Designing a small binder for a Flavobacterium quinoprotein

The target is a pyrroloquinoline-quinone binding quinoprotein from Flavobacterium, or possibly one domain of it. The site lies mostly on strands near the end of its chain and mixes aromatic and charged side chains.

Target sequence: MKNIFLFLVLLGNILVQDKIPYDVTKVTTKKELNFYHTDKRGIKYKDVVYYVENDLNVITAYQQSGKLKWKVNFTEKFTSEVIGERKIRYINIDKDKLHVTYTKHDYFEIDLKTGKLFYWGSD

Starting binder, 65 residues: QLSEKEKKLLEEFIQKYKNFGAQQDDPNFFEKMFKIVIELGFDPKNLTKSELKKAKKKYRDKYLQ

A model of the two together, with the target as the first chain:
């Protein structure tokens, strides 16, 4: 008989990285970030870190452990012609929603619990 | 369920708002919005800006909680 138990034990020895996947020094407890005026990248709110990454094109919600809660990639979902650089410019938390200004005039809303995205439109 | 007349109106609605709908993360966005527009008593061929905003708010409140 083959020793399948030894094989499974070897597969189970994949080390889980204990490192937090975002820069903790760039996280604030304020409820808004204007990326024109700060090097901060994340908002800690109710034990979740909402972190803007990938050259200001991705918002990732991290549980306090660093485990992924949800991720939104604006380059994959937003393909219209745009004015200005394709970057997240401003985020704020209000009424359990994350309000996002993307590019110059494109306004989105993300549900903090689920990561579901709603596009309001542009000015 | 939509009637055949309503299905044709939905196709026209999709074409008119195609760019707006393409940005949404819901593959059923247009059918849901169309039904909301009808429920609110609005004409899907002749929505005002204010009526569209009301329909958007109702969609968000109903489906994105």
């Amino acid at each position: 008989m083959k020793n399948i138990f030894l094989f499974l034990v070897l597969l189970g020895n994949i080390l889980v990285q204990d490192k937090i996947p975002y820069d903790v020094t760039k996280v604030t407890t304020k409820k808004e970030l204007n990326f024109y005026h700060t090097d901060k990248r994340g908002i800690k709110y109710k034990d979740v870190v909402y972190y803007v990454e990938n050259d200001l094109n991705v918002i990732t919600a991290y549980q306090q452990s660093g485990k992924l809660k949800w991720k939104v990639n604006f380059t994959e979902k937003f393909t219209s012609e745009v004015i200005g650089e394709r970057k997240i410019r401003y985020i704020n938390i209000d009424k359990d929603k994350l309000h996002v200004t993307y590019t110059k005039h494109d306004y989105f809303e993300i549900d903090l619990k689920t990561g579901k995205l709603f596009y309001w439109g542009s000015d | 369920q939509l009637s055949e007349k309503e299905k044709k109106l939905l196709e026209e609605f999709i074409q008119k708002y195609k760019n707006f709908g393409a940005q949404q993360d819901d593959p059923n966005f247009f059918e849901k919005m169309f039904k909301i527009v009808i429920e609110l008593g609005f004409d899907p061929k002749n929505l005002t800006k204010s009526e569209l905003k009301k329909a958007k708010k109702k969609y968000r409140d109903k489906y994105l909680q």

The target's strands carry F108, E109 and the stretch K116, L117, F118, Y119, W120 and G121, while a helix supplies K77 and loops supply F78 and E81. Structures and outcomes here are computed rather than measured, with each effect inferred from a model's assessment of the interface.

Each trial makes replacements in the best design so far and is compared with it. At first that is the starting binder, which the model cannot place reliably on the target.

What do D25E+L64S do, at two loop positions with no established contacts? Prediction: The pair is computed to be unfavorable. The binder remains unplaced, so contacts offer no explanation.

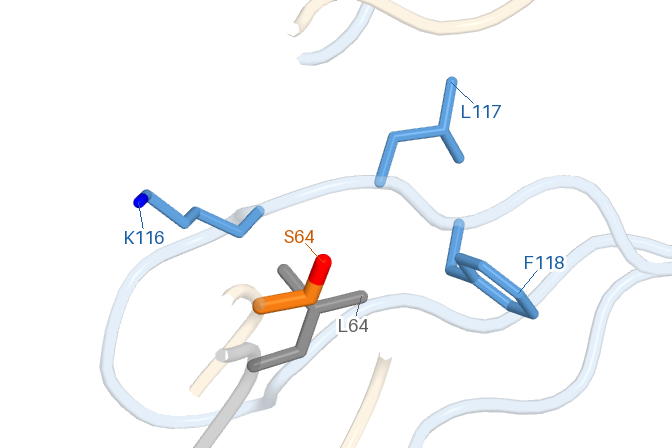
L64S near target K116, L117 and F118, with the old side chain gray, the new one orange and target residues blue. Each close-up shows one of several predicted models, with close polar atoms joined by dashes; only those that persist from model to model count as bonds in the text.

What about L64D alone, making that loop leucine acidic? Prediction: Binding is less likely, by the model, again with no dependable structure to interpret.

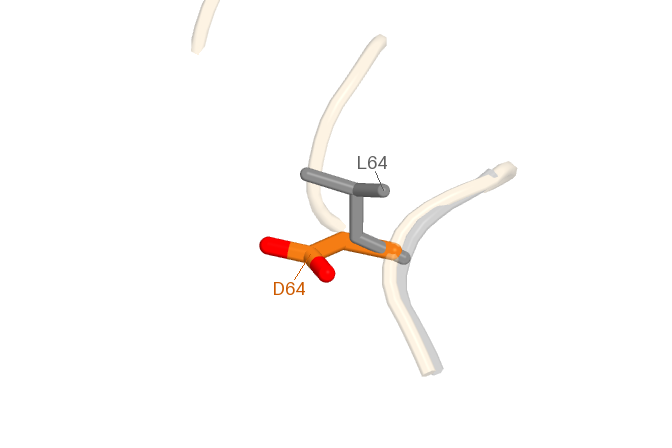
L64D, with the old binder overlaid on the new pose and no target residue near enough to draw.

How do D25Q+R60K fare, at loop and third-helix positions without known partners? Prediction: They are computed to be unfavorable, and the binder's position stays uncertain.

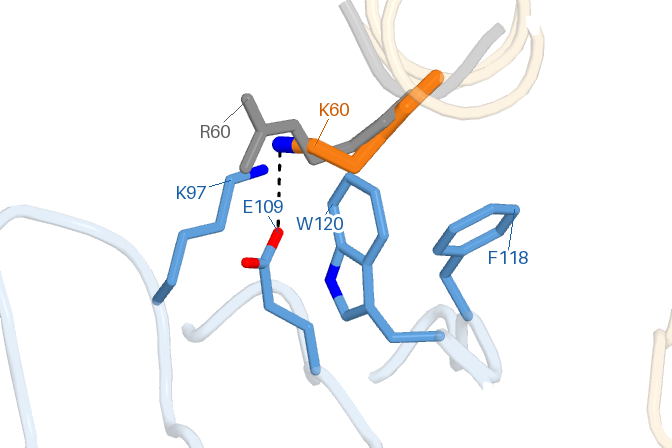
R60K beside target K97, E109, F118 and W120.

Does K56M matter, removing a third-helix charge that has no defined contact? Prediction: It is computed to be about neutral and is not kept. No clear pose emerges.

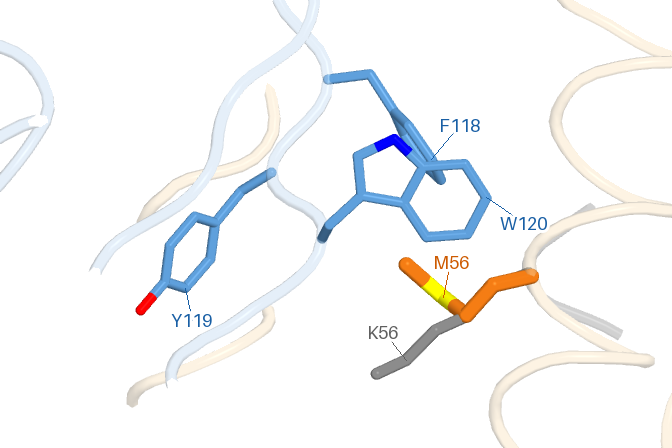
K56M beside target F118, Y119 and W120.

What follows from K56L+R60G+Y63W, all in that still unplaced helix? Prediction: This variant is less likely to bind, by the model. It has no reliable contacts, and no single replacement can be blamed.

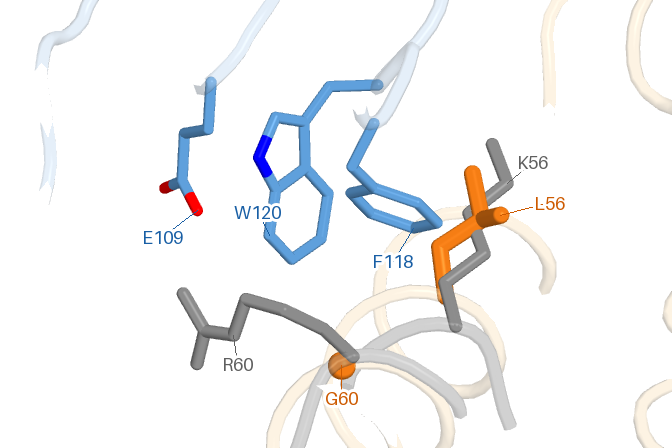
K56L+R60G near target E109, F118 and W120.

What do Q23R+D25S do in the first helix and following loop, where neither old residue has a settled partner? Prediction: They are computed to be favorable and are carried forward.

The binder now has a defined pose. Its R23 lies against target K77, F78 and Y119, forms a salt bridge with E81, and hydrogen bonds to Y119 and the K77 backbone. Binder S25 rests on target L117 and pairs with it backbone to backbone. Arginine's long stem and charged tip plausibly suit aromatic rings beside an acid, though the two replacements share the credit.

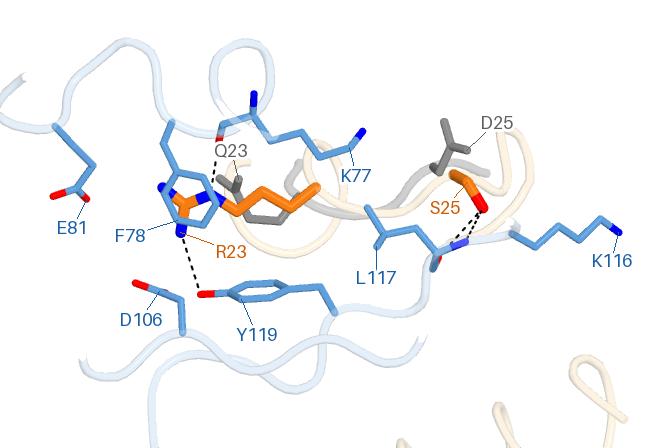
Q23R+D25S among target K77, F78, E81, L117 and Y119.

Binder Q24 touches target F118 and Y119, and binder K56 touches target F118 and W120, each also hydrogen bonding to the strand's backbone. What happens when they and the new arginine change in R23V+Q24F+K56R? Prediction: Binding becomes far less likely, by the model, and the pose is lost. Valine and phenylalanine cannot make side-chain hydrogen bonds, a possible cause, but K56R may contribute.

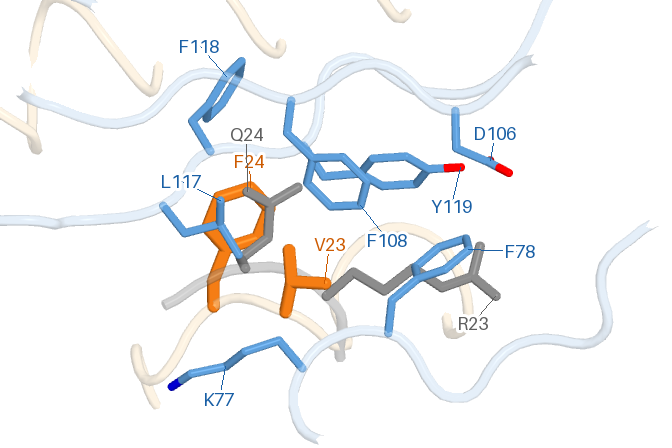
R23V+Q24F near target K77, F78, F118 and Y119.

What does K56L do alone, changing the lysine that lies on target F118 and W120? Prediction: It is computed to be strongly favorable and joins the best design so far.

Leucine keeps both ring contacts but loses the hydrogen bond to the target W120 backbone. Elsewhere, binder R60 gains contact with target F118, and binder R23 loses its salt bridge to target E81. A compact nonpolar group probably suits these rings better than a charge. The earlier methionine and leucine here brought no gain, but both were tried without R23 and S25, and that leucine came with other replacements.

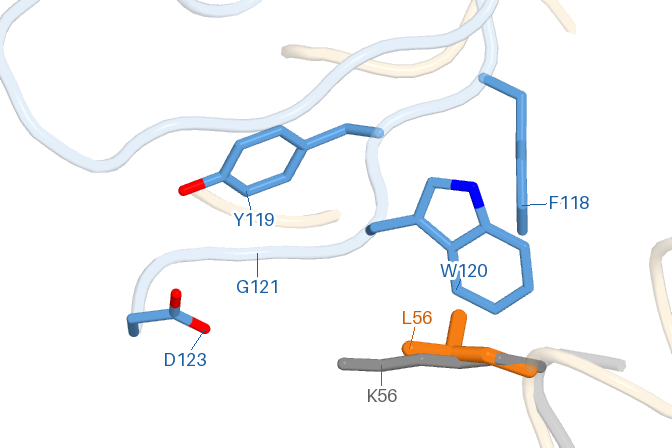
K56L beside target F118, Y119, W120 and G121.

What is the effect of E11D+M33I, at first- and second-helix positions with no lasting target contact? Prediction: The design is more likely to bind, by the model, and both are kept. Neither new residue engages the target steadily, so contacts leave the gain unexplained.

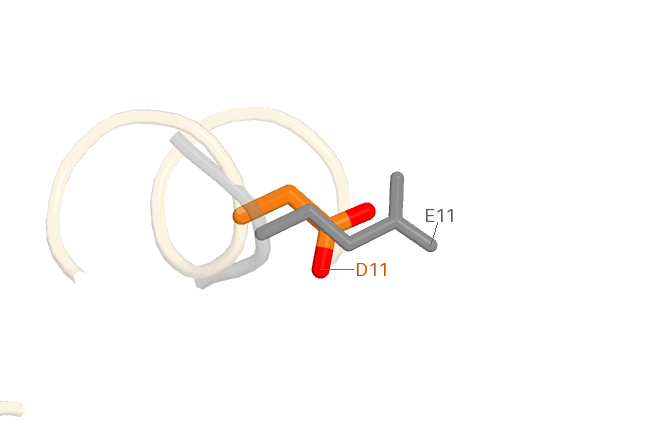
E11D, with no target residue close enough to show.

And L10R+N19K+F30L, in the same helices and also without consistent target partners? Prediction: The set is computed to be favorable and is retained. These positions still make no stable contact, but binder F29 now meets target F118, while binder L64 loses a backbone hydrogen bond to target K97. The benefit may be indirect, through how the helices settle.

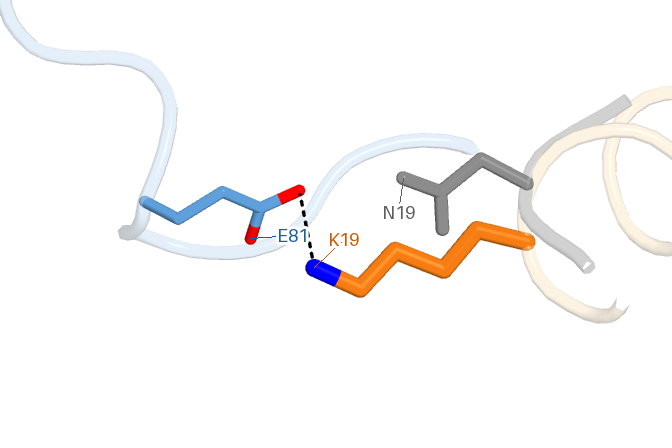
N19K near target E81.

Binder F20 lies across target Y119, W120 and G121, while binder A22 grazes target K77. What comes of F20M+A22D? Prediction: The pair is computed to be strongly unfavorable. Binder D22 forms a salt bridge with target K77, but M20 now meets target F78 and Y119, and binder R23 leaves target F108. Losing the phenylalanine's broad contact with the strand may outweigh the new charge pair.

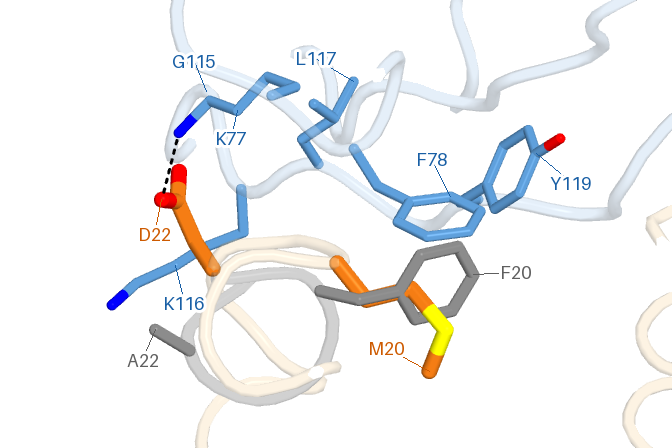
F20M+A22D near target K77, F78 and Y119, with the old binder overlaid on the new pose.

What if L56A shrinks the leucine resting on target F118 and W120? Prediction: The binder is less likely to bind, by the model. Alanine only brushes the rings, suggesting that this position needs enough bulk to reach them.

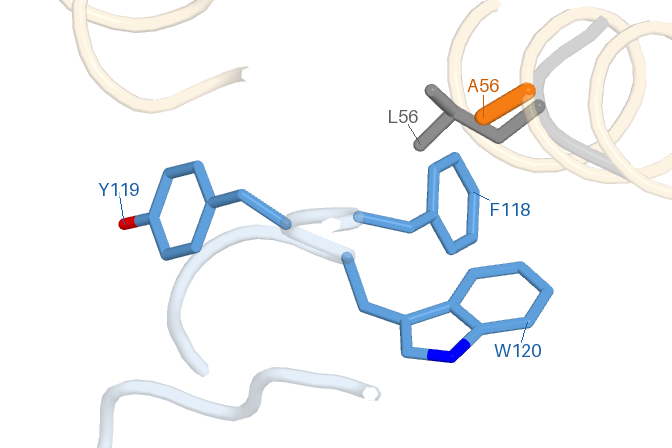
L56A beside target F118, Y119 and W120.

What if L56W enlarges that same leucine? Prediction: This is computed to be strongly unfavorable. Tryptophan touches both rings and hydrogen bonds to the target Y119 backbone, but binder F20 loses contact with target W120, so the larger group may crowd the interface. With either alanine or tryptophan here, binder R23 gains a salt bridge to target D106 that fails to offset the loss.

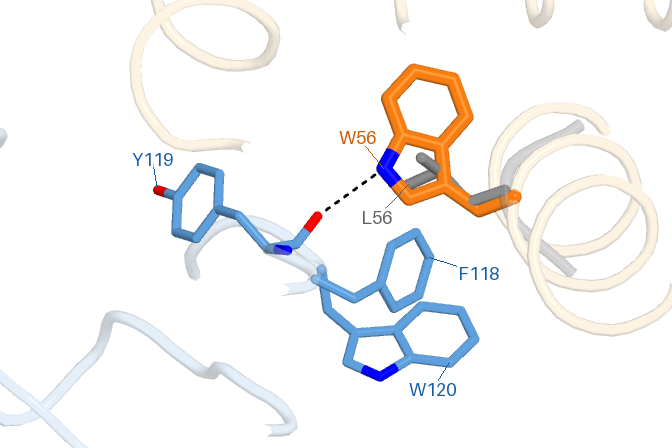
L56W beside target F118, Y119 and W120.

How does K53R fare, where the third-helix lysine just skims target W120? Prediction: Binding is about as likely as before, by the model, and lysine stays. Arginine makes the same marginal contact, probably too little to matter.

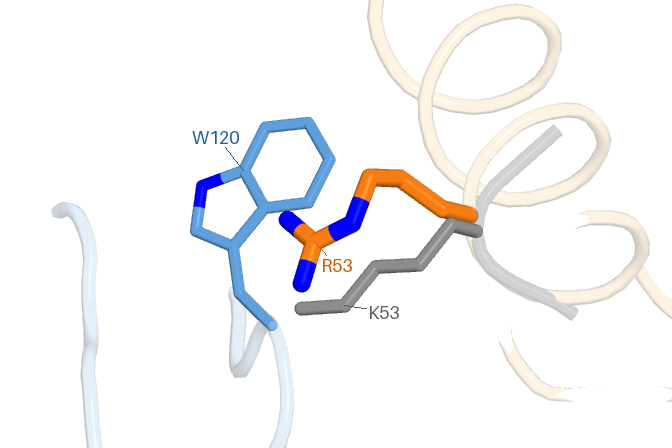
K53R near target W120.

Binder R60 forms a salt bridge with target E109 and leans on F118 and W120, while the binder's terminal Q65 grazes target K97. What do R60E+Q65L do? Prediction: They are computed to be highly unfavorable. Binder E60 still touches the rings but brings a negative charge close to target E109, and binder L65 has no steady partner. Repulsion is the likeliest cause, although R60E is not tested alone.

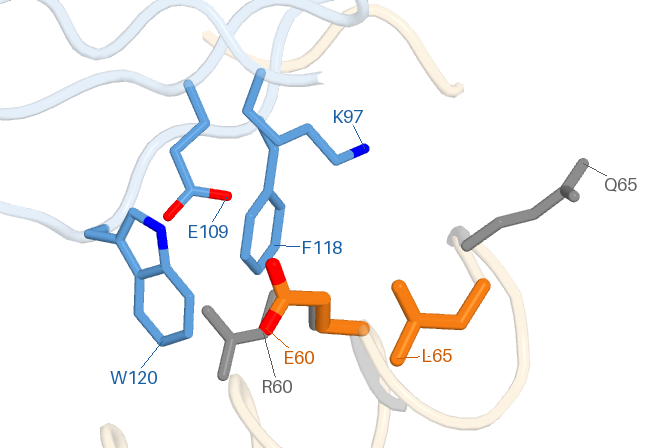
R60E+Q65L near target K97, E109, F118 and W120.

Binder R23 now contacts target K77, F78, F108 and Y119 and again pairs with E81, while binder S25 lies along target K116 and L117. What results from R23D+S25M? Prediction: The model makes binding far less likely and can no longer place the binder reliably. A short acid may be unable to span the rings and could repel target E81, while methionine may fit poorly beside the strand.

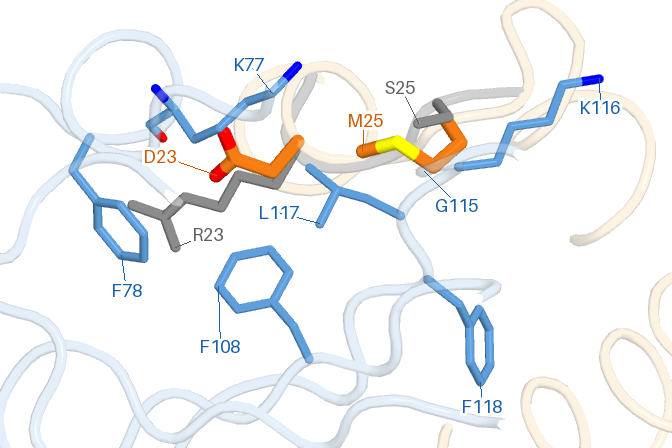
R23D+S25M overlaid on the earlier design's pose, near target K77, F78, F108, K116 and L117.

What does Q24K do to the loop glutamine that touches target F118 and Y119 and hydrogen bonds to the latter's backbone? Prediction: It is computed to be strongly unfavorable. This replacement alone leaves the pose uncertain, suggesting that a neutral amide fits against the strand in a way that charged lysine cannot.

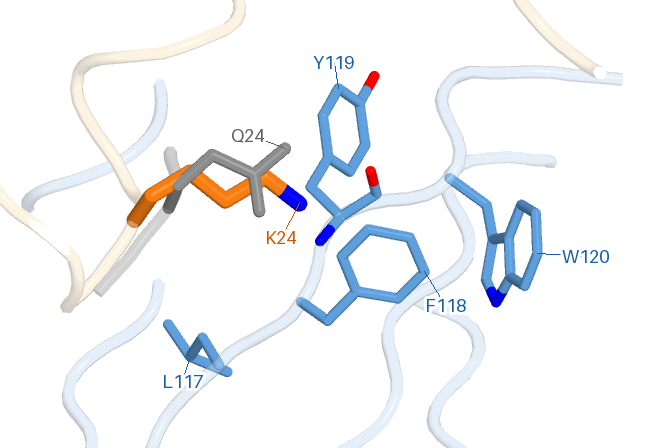
Q24K overlaid on the earlier design's pose, near target L117, F118, Y119 and W120.

What happens when R23Q+S25D restore the starting residues, replacing the arginine paired with target E81 and the serine on target L117? Prediction: Binding is much less likely, by the model, though a pose survives. Binder Q23 still touches target F78 and Y119 but misses E81 and F108. Binder D25 forms a salt bridge with target K77 and stays on L117, without the backbone-to-backbone bond. Binder F20 and F29 also lose target G121 and F118, respectively. Arginine and serine together seem to align the wider interface.

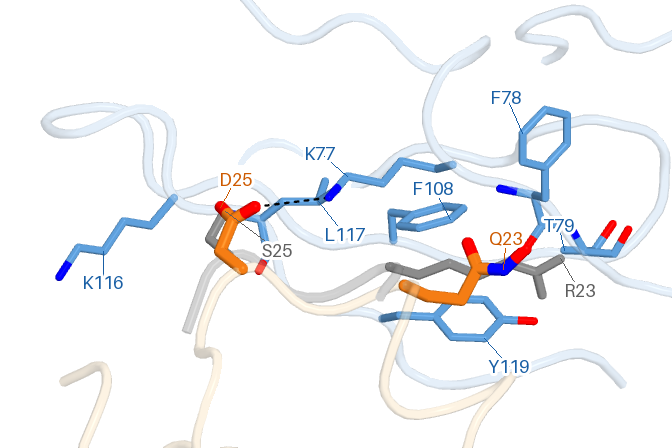
R23Q+S25D among target K77, F78, F108, L117 and Y119.

The best design overall carries L10R+E11D+N19K+Q23R+D25S+F30L+M33I+K56L. It has a confidently predicted interface and, by the model, is far more likely to bind than the start.

Final sequence: QLSEKEKKLRDEFIQKYKKFGARQSDPNFLEKIFKIVIELGFDPKNLTKSELKKALKKYRDKYLQ

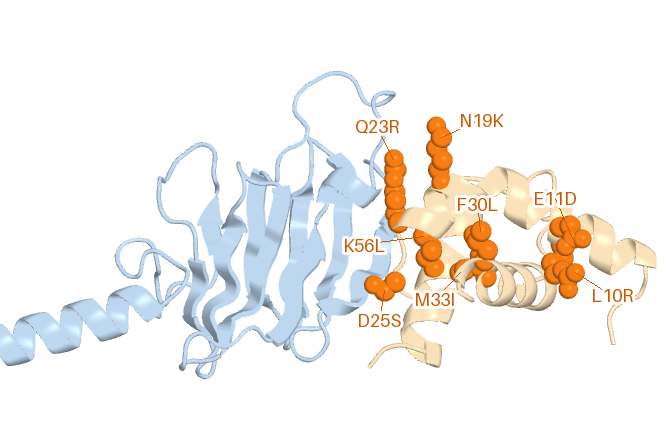
The final complex, with the target pale blue, the binder pale orange and side chains that differ from the start as orange spheres.

The predictions favor a binder that covers target F118, Y119 and W120 and hydrogen bonds to their strand's backbone. Coverage comes from an aromatic ring at binder position 20 and a medium-sized nonpolar side chain, leucine, at 56, supported by binder F29, K57, Y59 and L64. The favored polar residues are arginine at 23, reaching across rings to target E81, glutamine at 24 and serine at 25 along the target backbone, and arginine at 60 opposite target E109.

The predictions disfavor lysine, alanine or tryptophan at binder position 56, and lysine at 24. On the less direct evidence of combined replacements, they also argue against acids at 23, 25 or 60 and against giving up the ring at 20, even when a new salt bridge forms nearby.